The target was an ArsR-type helix-turn-helix domain-containing protein from the Terrabacteria group, and the sequence used may represent only one domain of it.

Target sequence: MNQSYLDSNNMGKTTRFLNGLSDPMRLQILSILGKKGRMNVGEISSNFKISRPAISHHLRILKDAGIVQYEKTGQEVYYWMDQDYIVYHLRNLANEMSSFSK

The binding site was largely helical. One part ran from target L18 to K35 and included the hydrophobic side chains of L18, L21, P24, L27 and L30. The other began at the strand residue M81 and followed a helix from Q83 to M97 into the loop containing F100. That helix presented I86, V87, L90, L93 and M97 alongside the charged D84 and R91. All structures were modelled and all effects on binding computed, with no experimental test of either.

The binder was a minibinder of 83 residues, with this starting sequence: NLLERAVEEFARLSPEDQRRELAEAIRRAEELIPRTNLSEKIKAELREILRELESSPPENPEYAYMIIQAIVDFLAVVVEPSQ

At the outset, the binder's first helix met target L18, S22 and P24. Its third helix lay along target Q83 to M97, where binder E45 and E52 formed salt bridges with R91, and its fourth helix contacted hydrophobic residues in both parts of the site. Each design introduced mutations into the best binder so far, called the parent, and was compared with it.

The design combining E48->W and Y63->F came out far behind in the prediction. Binder E48 had only grazed target R91, whereas the tryptophan lay against R91 and N95, and the salt bridges from binder E45 and E52 to R91 disappeared. F63 kept the tyrosine's contact with target M97. The bulky indole may have displaced the acidic partners of R91, but its effect could not be separated from the loss of the tyrosine hydroxyl. Neither mutation was kept.

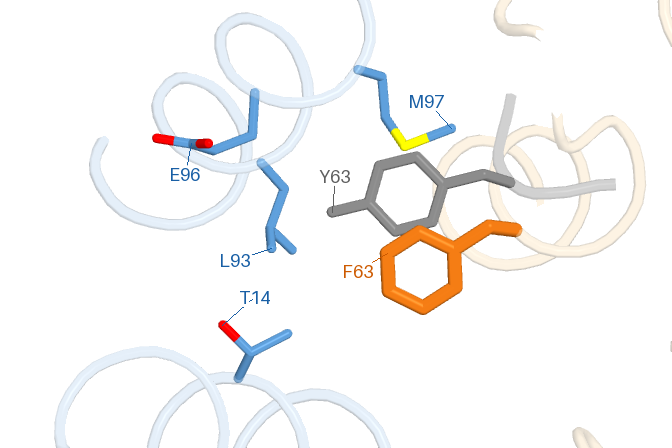
Binder Y63->F near target T14, L93, E96 and M97, with the old side chain in gray, the new one in orange and target residues in blue. The close-ups each come from a single predicted structure, whose polar contacts are dashed; only those that persist from model to model count as bonds in the text.

With I26->L, the modelled interface was essentially unchanged. Neither isomer made a steady contact with the target from this position in the binder's second helix. Binder A64 lost contact with target M97 at no evident cost, and the parent was retained.

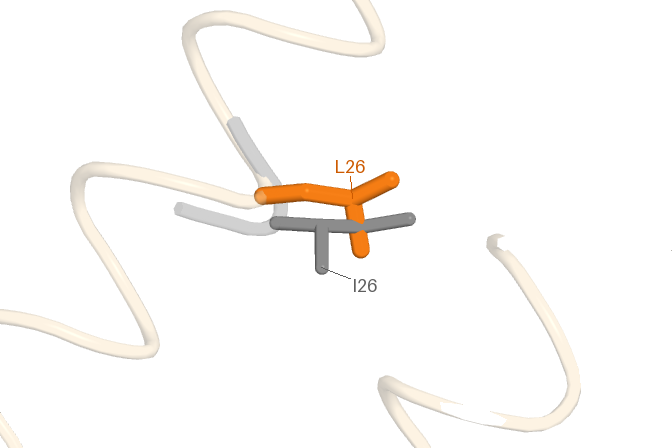
Binder I26->L, with no target residue close enough to be drawn.

The mutation E48->V put the design behind its parent in the prediction. Valine, like glutamate, made only marginal contact with target R91, while the nearby binder E45 ceased to pack against target V87. The contacts at position 48 itself did not explain the decline, and valine was not adopted.

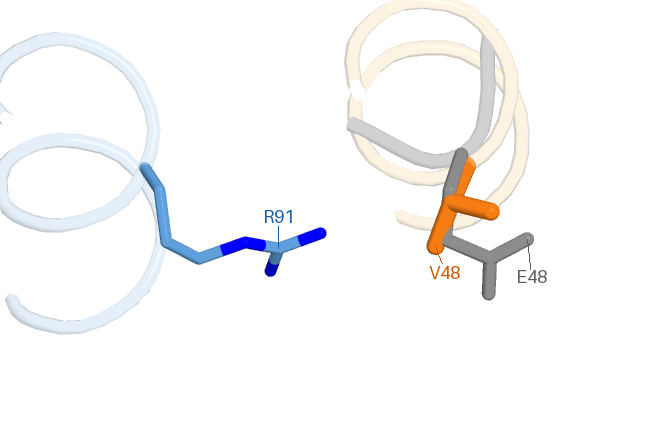
Binder E48->V beside target R91.

When E45->D was introduced, the modelled interface deteriorated. From the binder's third helix, glutamate had both rested on target V87 and formed a salt bridge with R91, but aspartate scarcely reached either. Binder A64 also lost contact with target M97. Because the charge was conserved, the missing methylene group was the likely cause, and E45 stayed.

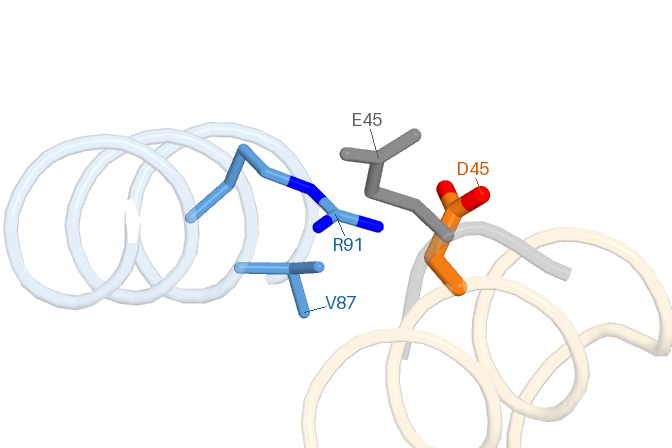
Binder E45->D with target V87 and R91.

Together, L22->I and K41->R left the prediction about level with the parent. Binder position 22 had no steady target contact with either side chain. At position 41, arginine formed a salt bridge with target D84 that lysine had not made. Such an ion pair may contribute little when exposed to water, and the mutations were not carried forward.

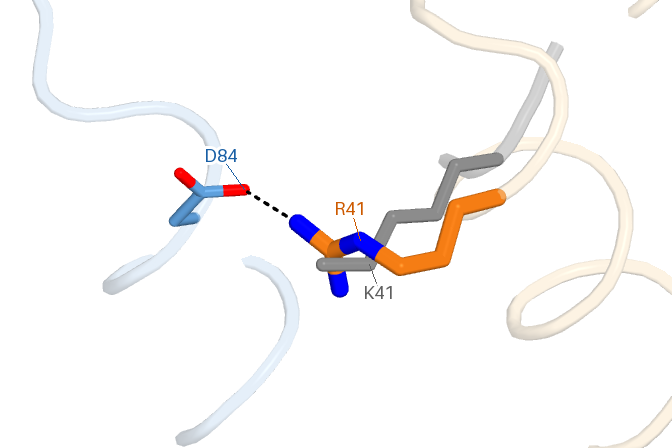
Binder K41->R opposite target D84.

A design carrying E45->K and E52->Y fell far behind in the prediction. No reliable binding arrangement emerged, so the new side chains could not be assigned contacts. Both original glutamates had paired with target R91. Removing them and placing a positive charge near the arginine plausibly turned attraction into repulsion, although the share of each mutation was unknown. Both were discarded.

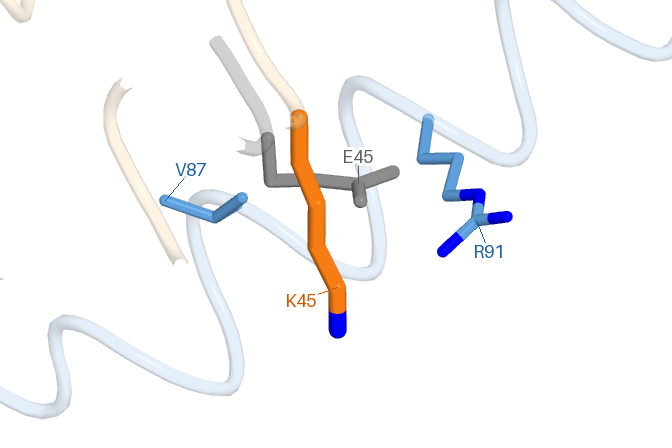
Binder E45->K with target V87 and R91.

With I49->F and A70->R, the modelled interface deteriorated severely. The binder again had no dependable placement on the target. In the parent, I49 had packed against target L90 and R91, and A70 had sat just within reach of target L18, L21 and L90. A larger ring could have crowded the first position, and a long, charged side chain could have been ill suited to the leucines around the second. Either might have been responsible, and neither was retained.

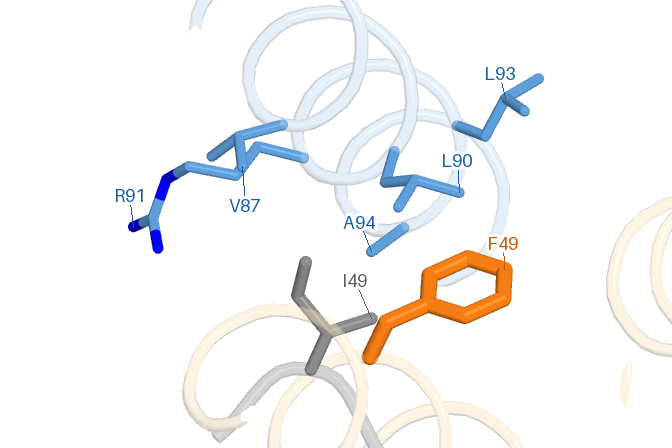
Binder I49->F among target V87, L90, R91, L93 and A94.

The pairing of N60->F with I67->V came out ahead in the prediction. In the loop before the binder's fourth helix, N60 had made no steady target contact, whereas phenylalanine packed against target F100. The smaller valine at position 67 kept its contact with target L93 but gave up M97. Binder Y63 now also lay against L93 and hydrogen bonded to its backbone. The new aromatic contact offered a plausible source of the gain, though this design did not isolate it. Both mutations entered the parent.

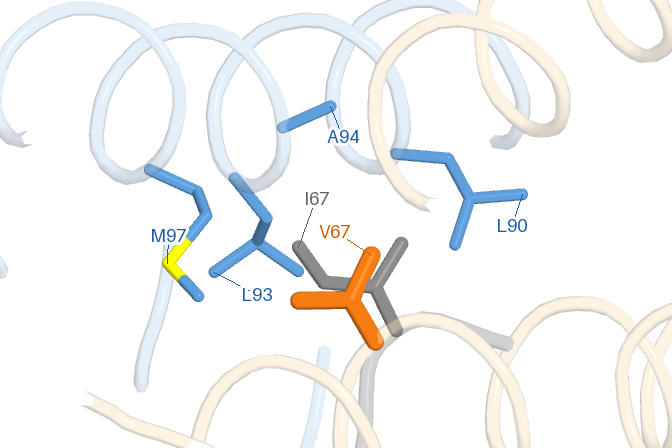
Binder I67->V with target L90, L93, A94 and M97.

Introducing E48->D made no appreciable difference to the modelled interface. Both acids remained at the fringe of target R91, so shortening this side chain, unlike that of binder E45, sacrificed no established interaction. The parent kept E48.

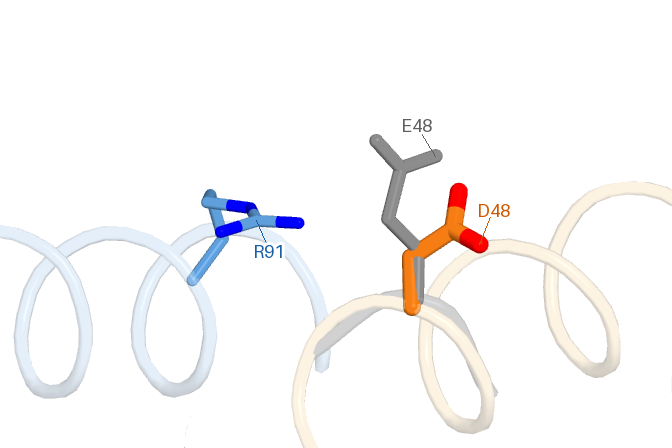
Binder E48->D beside target R91.

The modelled interface improved with P58->S and V78->N. Binder loop position 58 had no steady target contact before or after. Near the end of the fourth helix, N78 preserved the valine's packing against target M81 and added a hydrogen bond to target Q83. Binder D73 and F74 gained contacts with target L27 and L90, respectively, while binder L46 lost contact with target V87. A small amide seemed well suited to this partly polar spot, but replacing the proline could also have helped by relaxing the loop. This design became the parent.

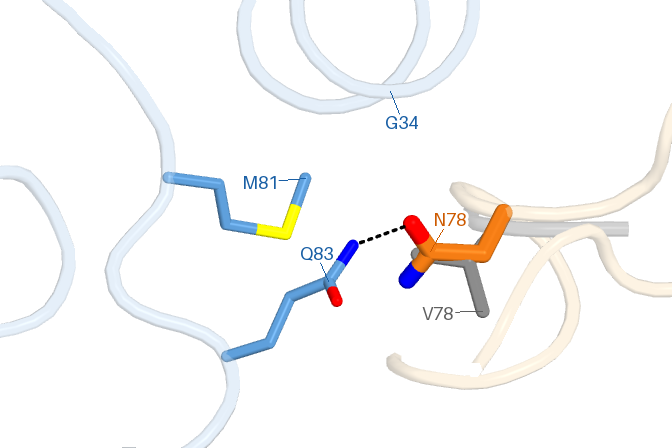
Binder V78->N with target G34, M81 and Q83.

Combining E59->R with N78->F left the design far behind in the prediction. Binder position 59 stayed peripheral, with arginine brushing target F100 and S101. F78 still contacted target M81 but could not form the hydrogen bond to Q83. Elsewhere, binder L38 lost contact with target Q83, and the hydrogen bonds from binder L2 and Y63 to the target backbone were lost, despite new contacts with target M97 and S101. These scattered changes suggested that the binder had shifted, perhaps to accommodate the ring, although the charge reversal could also have contributed. The parent stood.

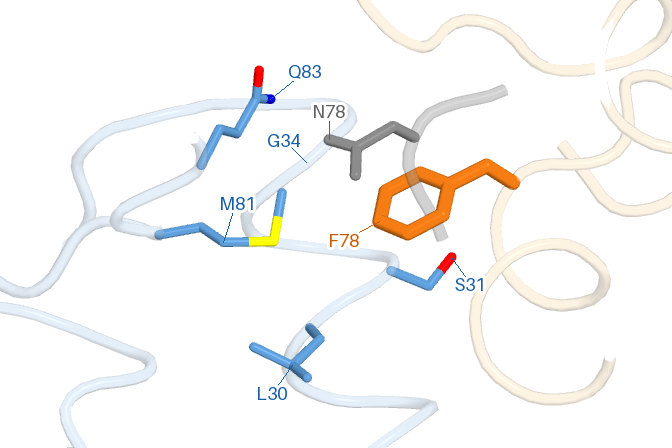
Binder N78->F among target L30, S31, G34, M81 and Q83.

After N1->L and L2->W, the modelled interface deteriorated. Binder N1 had rested on target S22, while L2 had made a backbone hydrogen bond with S22 and packed against target P24. The replacements made only glancing contacts, L1 with target N19 and S22, and W2 with S22 and D23. Binder N78 also lost its packing on target M81. The more hydrophobic, bulkier terminus apparently fitted this mostly polar turn less closely, and both mutations were dropped.

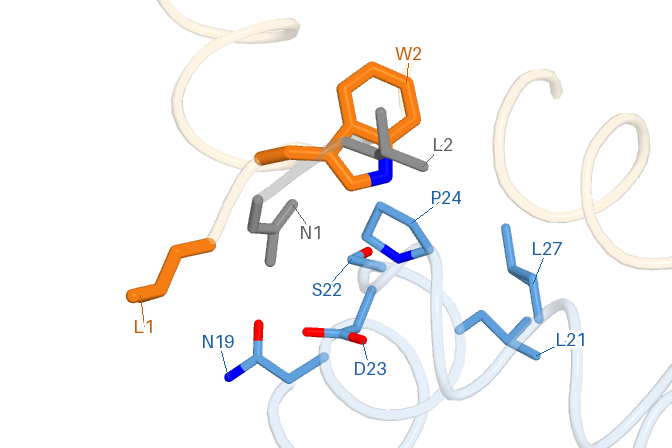
Binder N1->L and L2->W near target N19, L21, S22, D23, P24 and L27.

The single mutation D73->Y moved the design ahead in the prediction. Both side chains contacted target L27 from the binder's fourth helix, and binder L2 gained a contact with target D23. An aromatic ring probably covered the leucine better than a carboxylate, which is costly to shield from water against a nonpolar surface. Y73 was carried into the new parent.

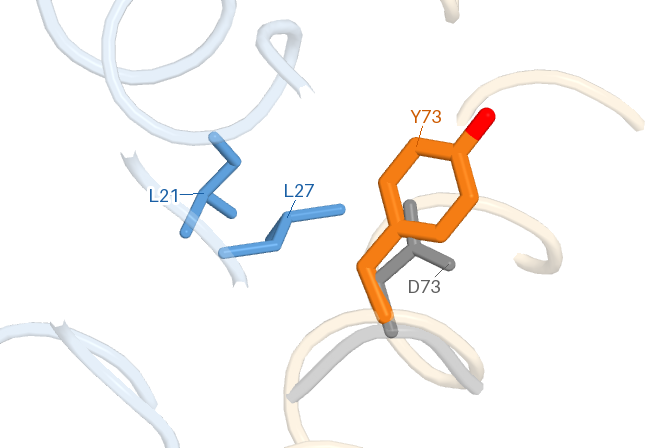
Binder D73->Y with target L21 and L27.

For E48->P with I71->A, the prediction showed little net change. Proline remained marginal to target R91, and alanine still contacted target L90, as isoleucine had. Binder E45 lost its salt bridge with R91 and lay near the like-charged target D84, and binder F74 lost contact with L90. Meanwhile, D84 gained a salt bridge from binder K41 and packing from binder I42. These changes may have offset one another, though the tolerance of a proline within a helix was unexpected. The parent was unchanged.

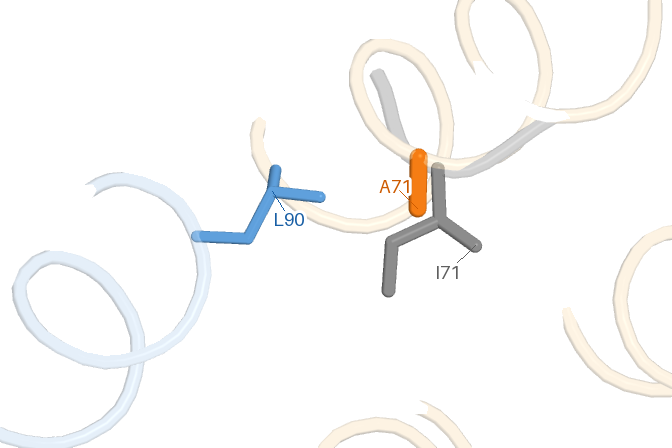
Binder I71->A against target L90.

The design with E52->Q ran level with its parent in the prediction. Glutamine gave up the salt bridge to target R91, but it packed against target A94 and hydrogen bonded to the A94 backbone and to N95. Binder E48 replaced E45 as the ionic partner of R91. The arginine thus remained paired, which may explain why the neutral amide was tolerated. It was not adopted.

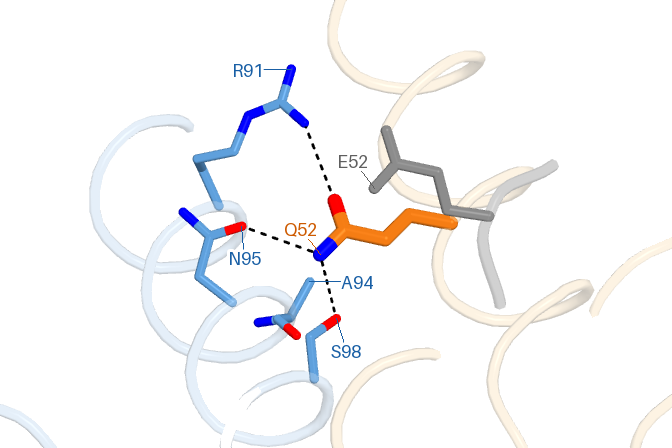
Binder E52->Q with target R91, A94, N95 and S98.

L38->V neither improved nor worsened the modelled interface noticeably. The shorter side chain in this binder loop largely withdrew from target Q83, and binder F74 lost contact with target M81. Both contacts appeared dispensable in this setting, and L38 remained in the parent.

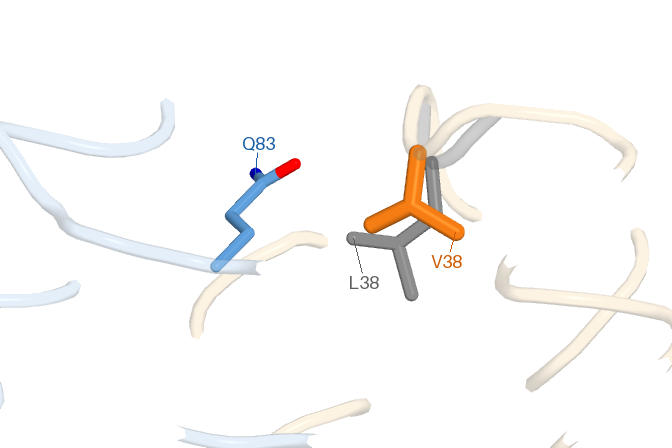
Binder L38->V near target Q83.

When E48->D and E52->Q were combined, the prediction again held steady. D48 formed a salt bridge with target R91, which E48 had only grazed in the parent. Q52 exchanged the glutamate's salt bridge for hydrogen bonds to target R91, N95 and the backbone of A94, against which it also packed. Binder F74 lost contact with target L90. The polar network around R91 seemed to admit comparable arrangements, and this one was not taken forward.

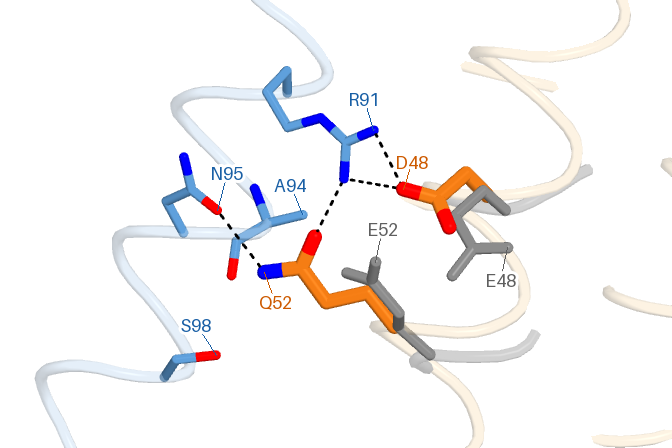
Binder E52->Q and E48->D with target R91, A94, N95 and S98.

The reversion V67->I left the modelled interface about as favorable as before. Isoleucine contacted target M97 as well as L93, and binder S58 and A64 also reached M97. However, binder Y63 lost its hydrogen bond to the target L93 backbone, and binder F74 lost contact with target L90. The equivalence of the two branched residues pointed to F60 as the likelier source of the earlier joint gain, although the parent had changed in the meantime. V67 was retained.

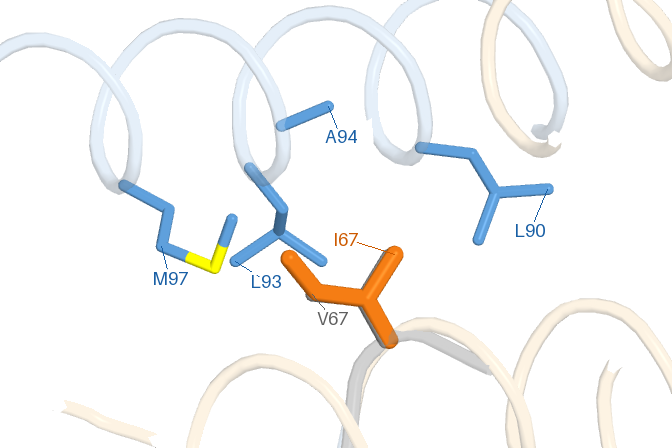
Binder V67->I with target L90, L93, A94 and M97.

With E52->Q and E54->A, the design came out neither ahead nor behind in the prediction. Q52 again traded its salt bridge with target R91 for packing on A94, with hydrogen bonds to the target A94 backbone, N95 and S98. Binder E48 once more took over from E45 at R91. Binder position 54 had no steady target contact as either residue, consistent with the lack of effect, and neither mutation was kept.

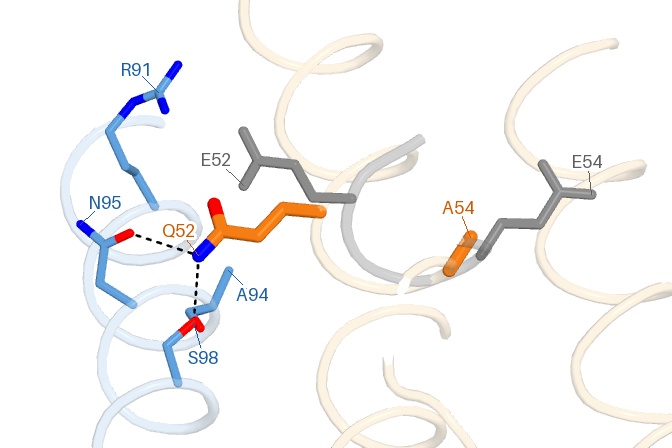
Binder E52->Q and E54->A, with target R91, A94, N95 and S98.

The best design overall was therefore the one obtained with D73->Y, which also carried P58->S, N60->F, I67->V and V78->N. It came out far ahead of the starting binder in the prediction.

Final sequence: NLLERAVEEFARLSPEDQRRELAEAIRRAEELIPRTNLSEKIKAELREILRELESSPSEFPEYAYMVIQAIVYFLAVNVEPSQ

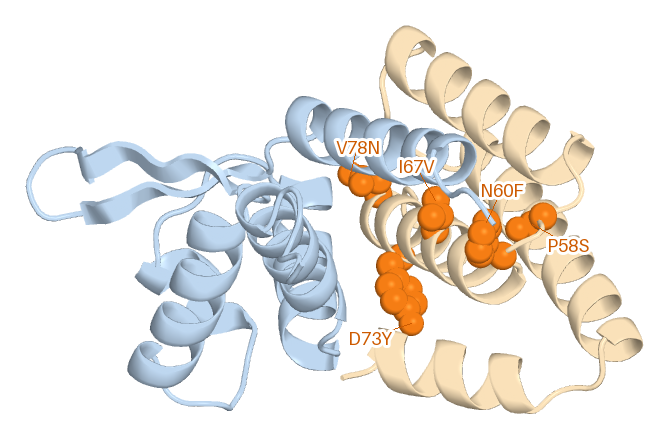
The whole final complex, with the target in pale blue, the binder in pale orange and the side chains that differ from the start as orange spheres.

For this target, the predictions favored a hydrophobic binding face bordered by well-placed polar groups. Binder I42, I49, L53, V67, I71 and F74 covered the target helix bearing V87, L90, L93 and M97, with either valine or isoleucine serving at position 67. Binder L3, M66 and V77 covered target L18, L27 and L30. Aromatic residues suited the margins, most clearly binder Y73 against target L27, and probably F60 beside Y63 against target F100. Target R91 was best met by acidic partners, with glutamate preferred over aspartate at binder position 45 and either glutamate or glutamine acceptable at 52. Asparagine at binder position 78 appeared to suit target M81 and Q83, and the original N1 and L2 fitted the turn around target S22.

The predictions disfavored valine at binder position 48 and the combined replacement of both glutamates that paired with target R91. They also disfavored designs with bulkier residues at binder positions 2, 48, 49, 70 or 78, although each of these was tested only alongside another mutation. Additional salt bridges or hydrogen bonds around target D84 and N95 brought no predicted advantage.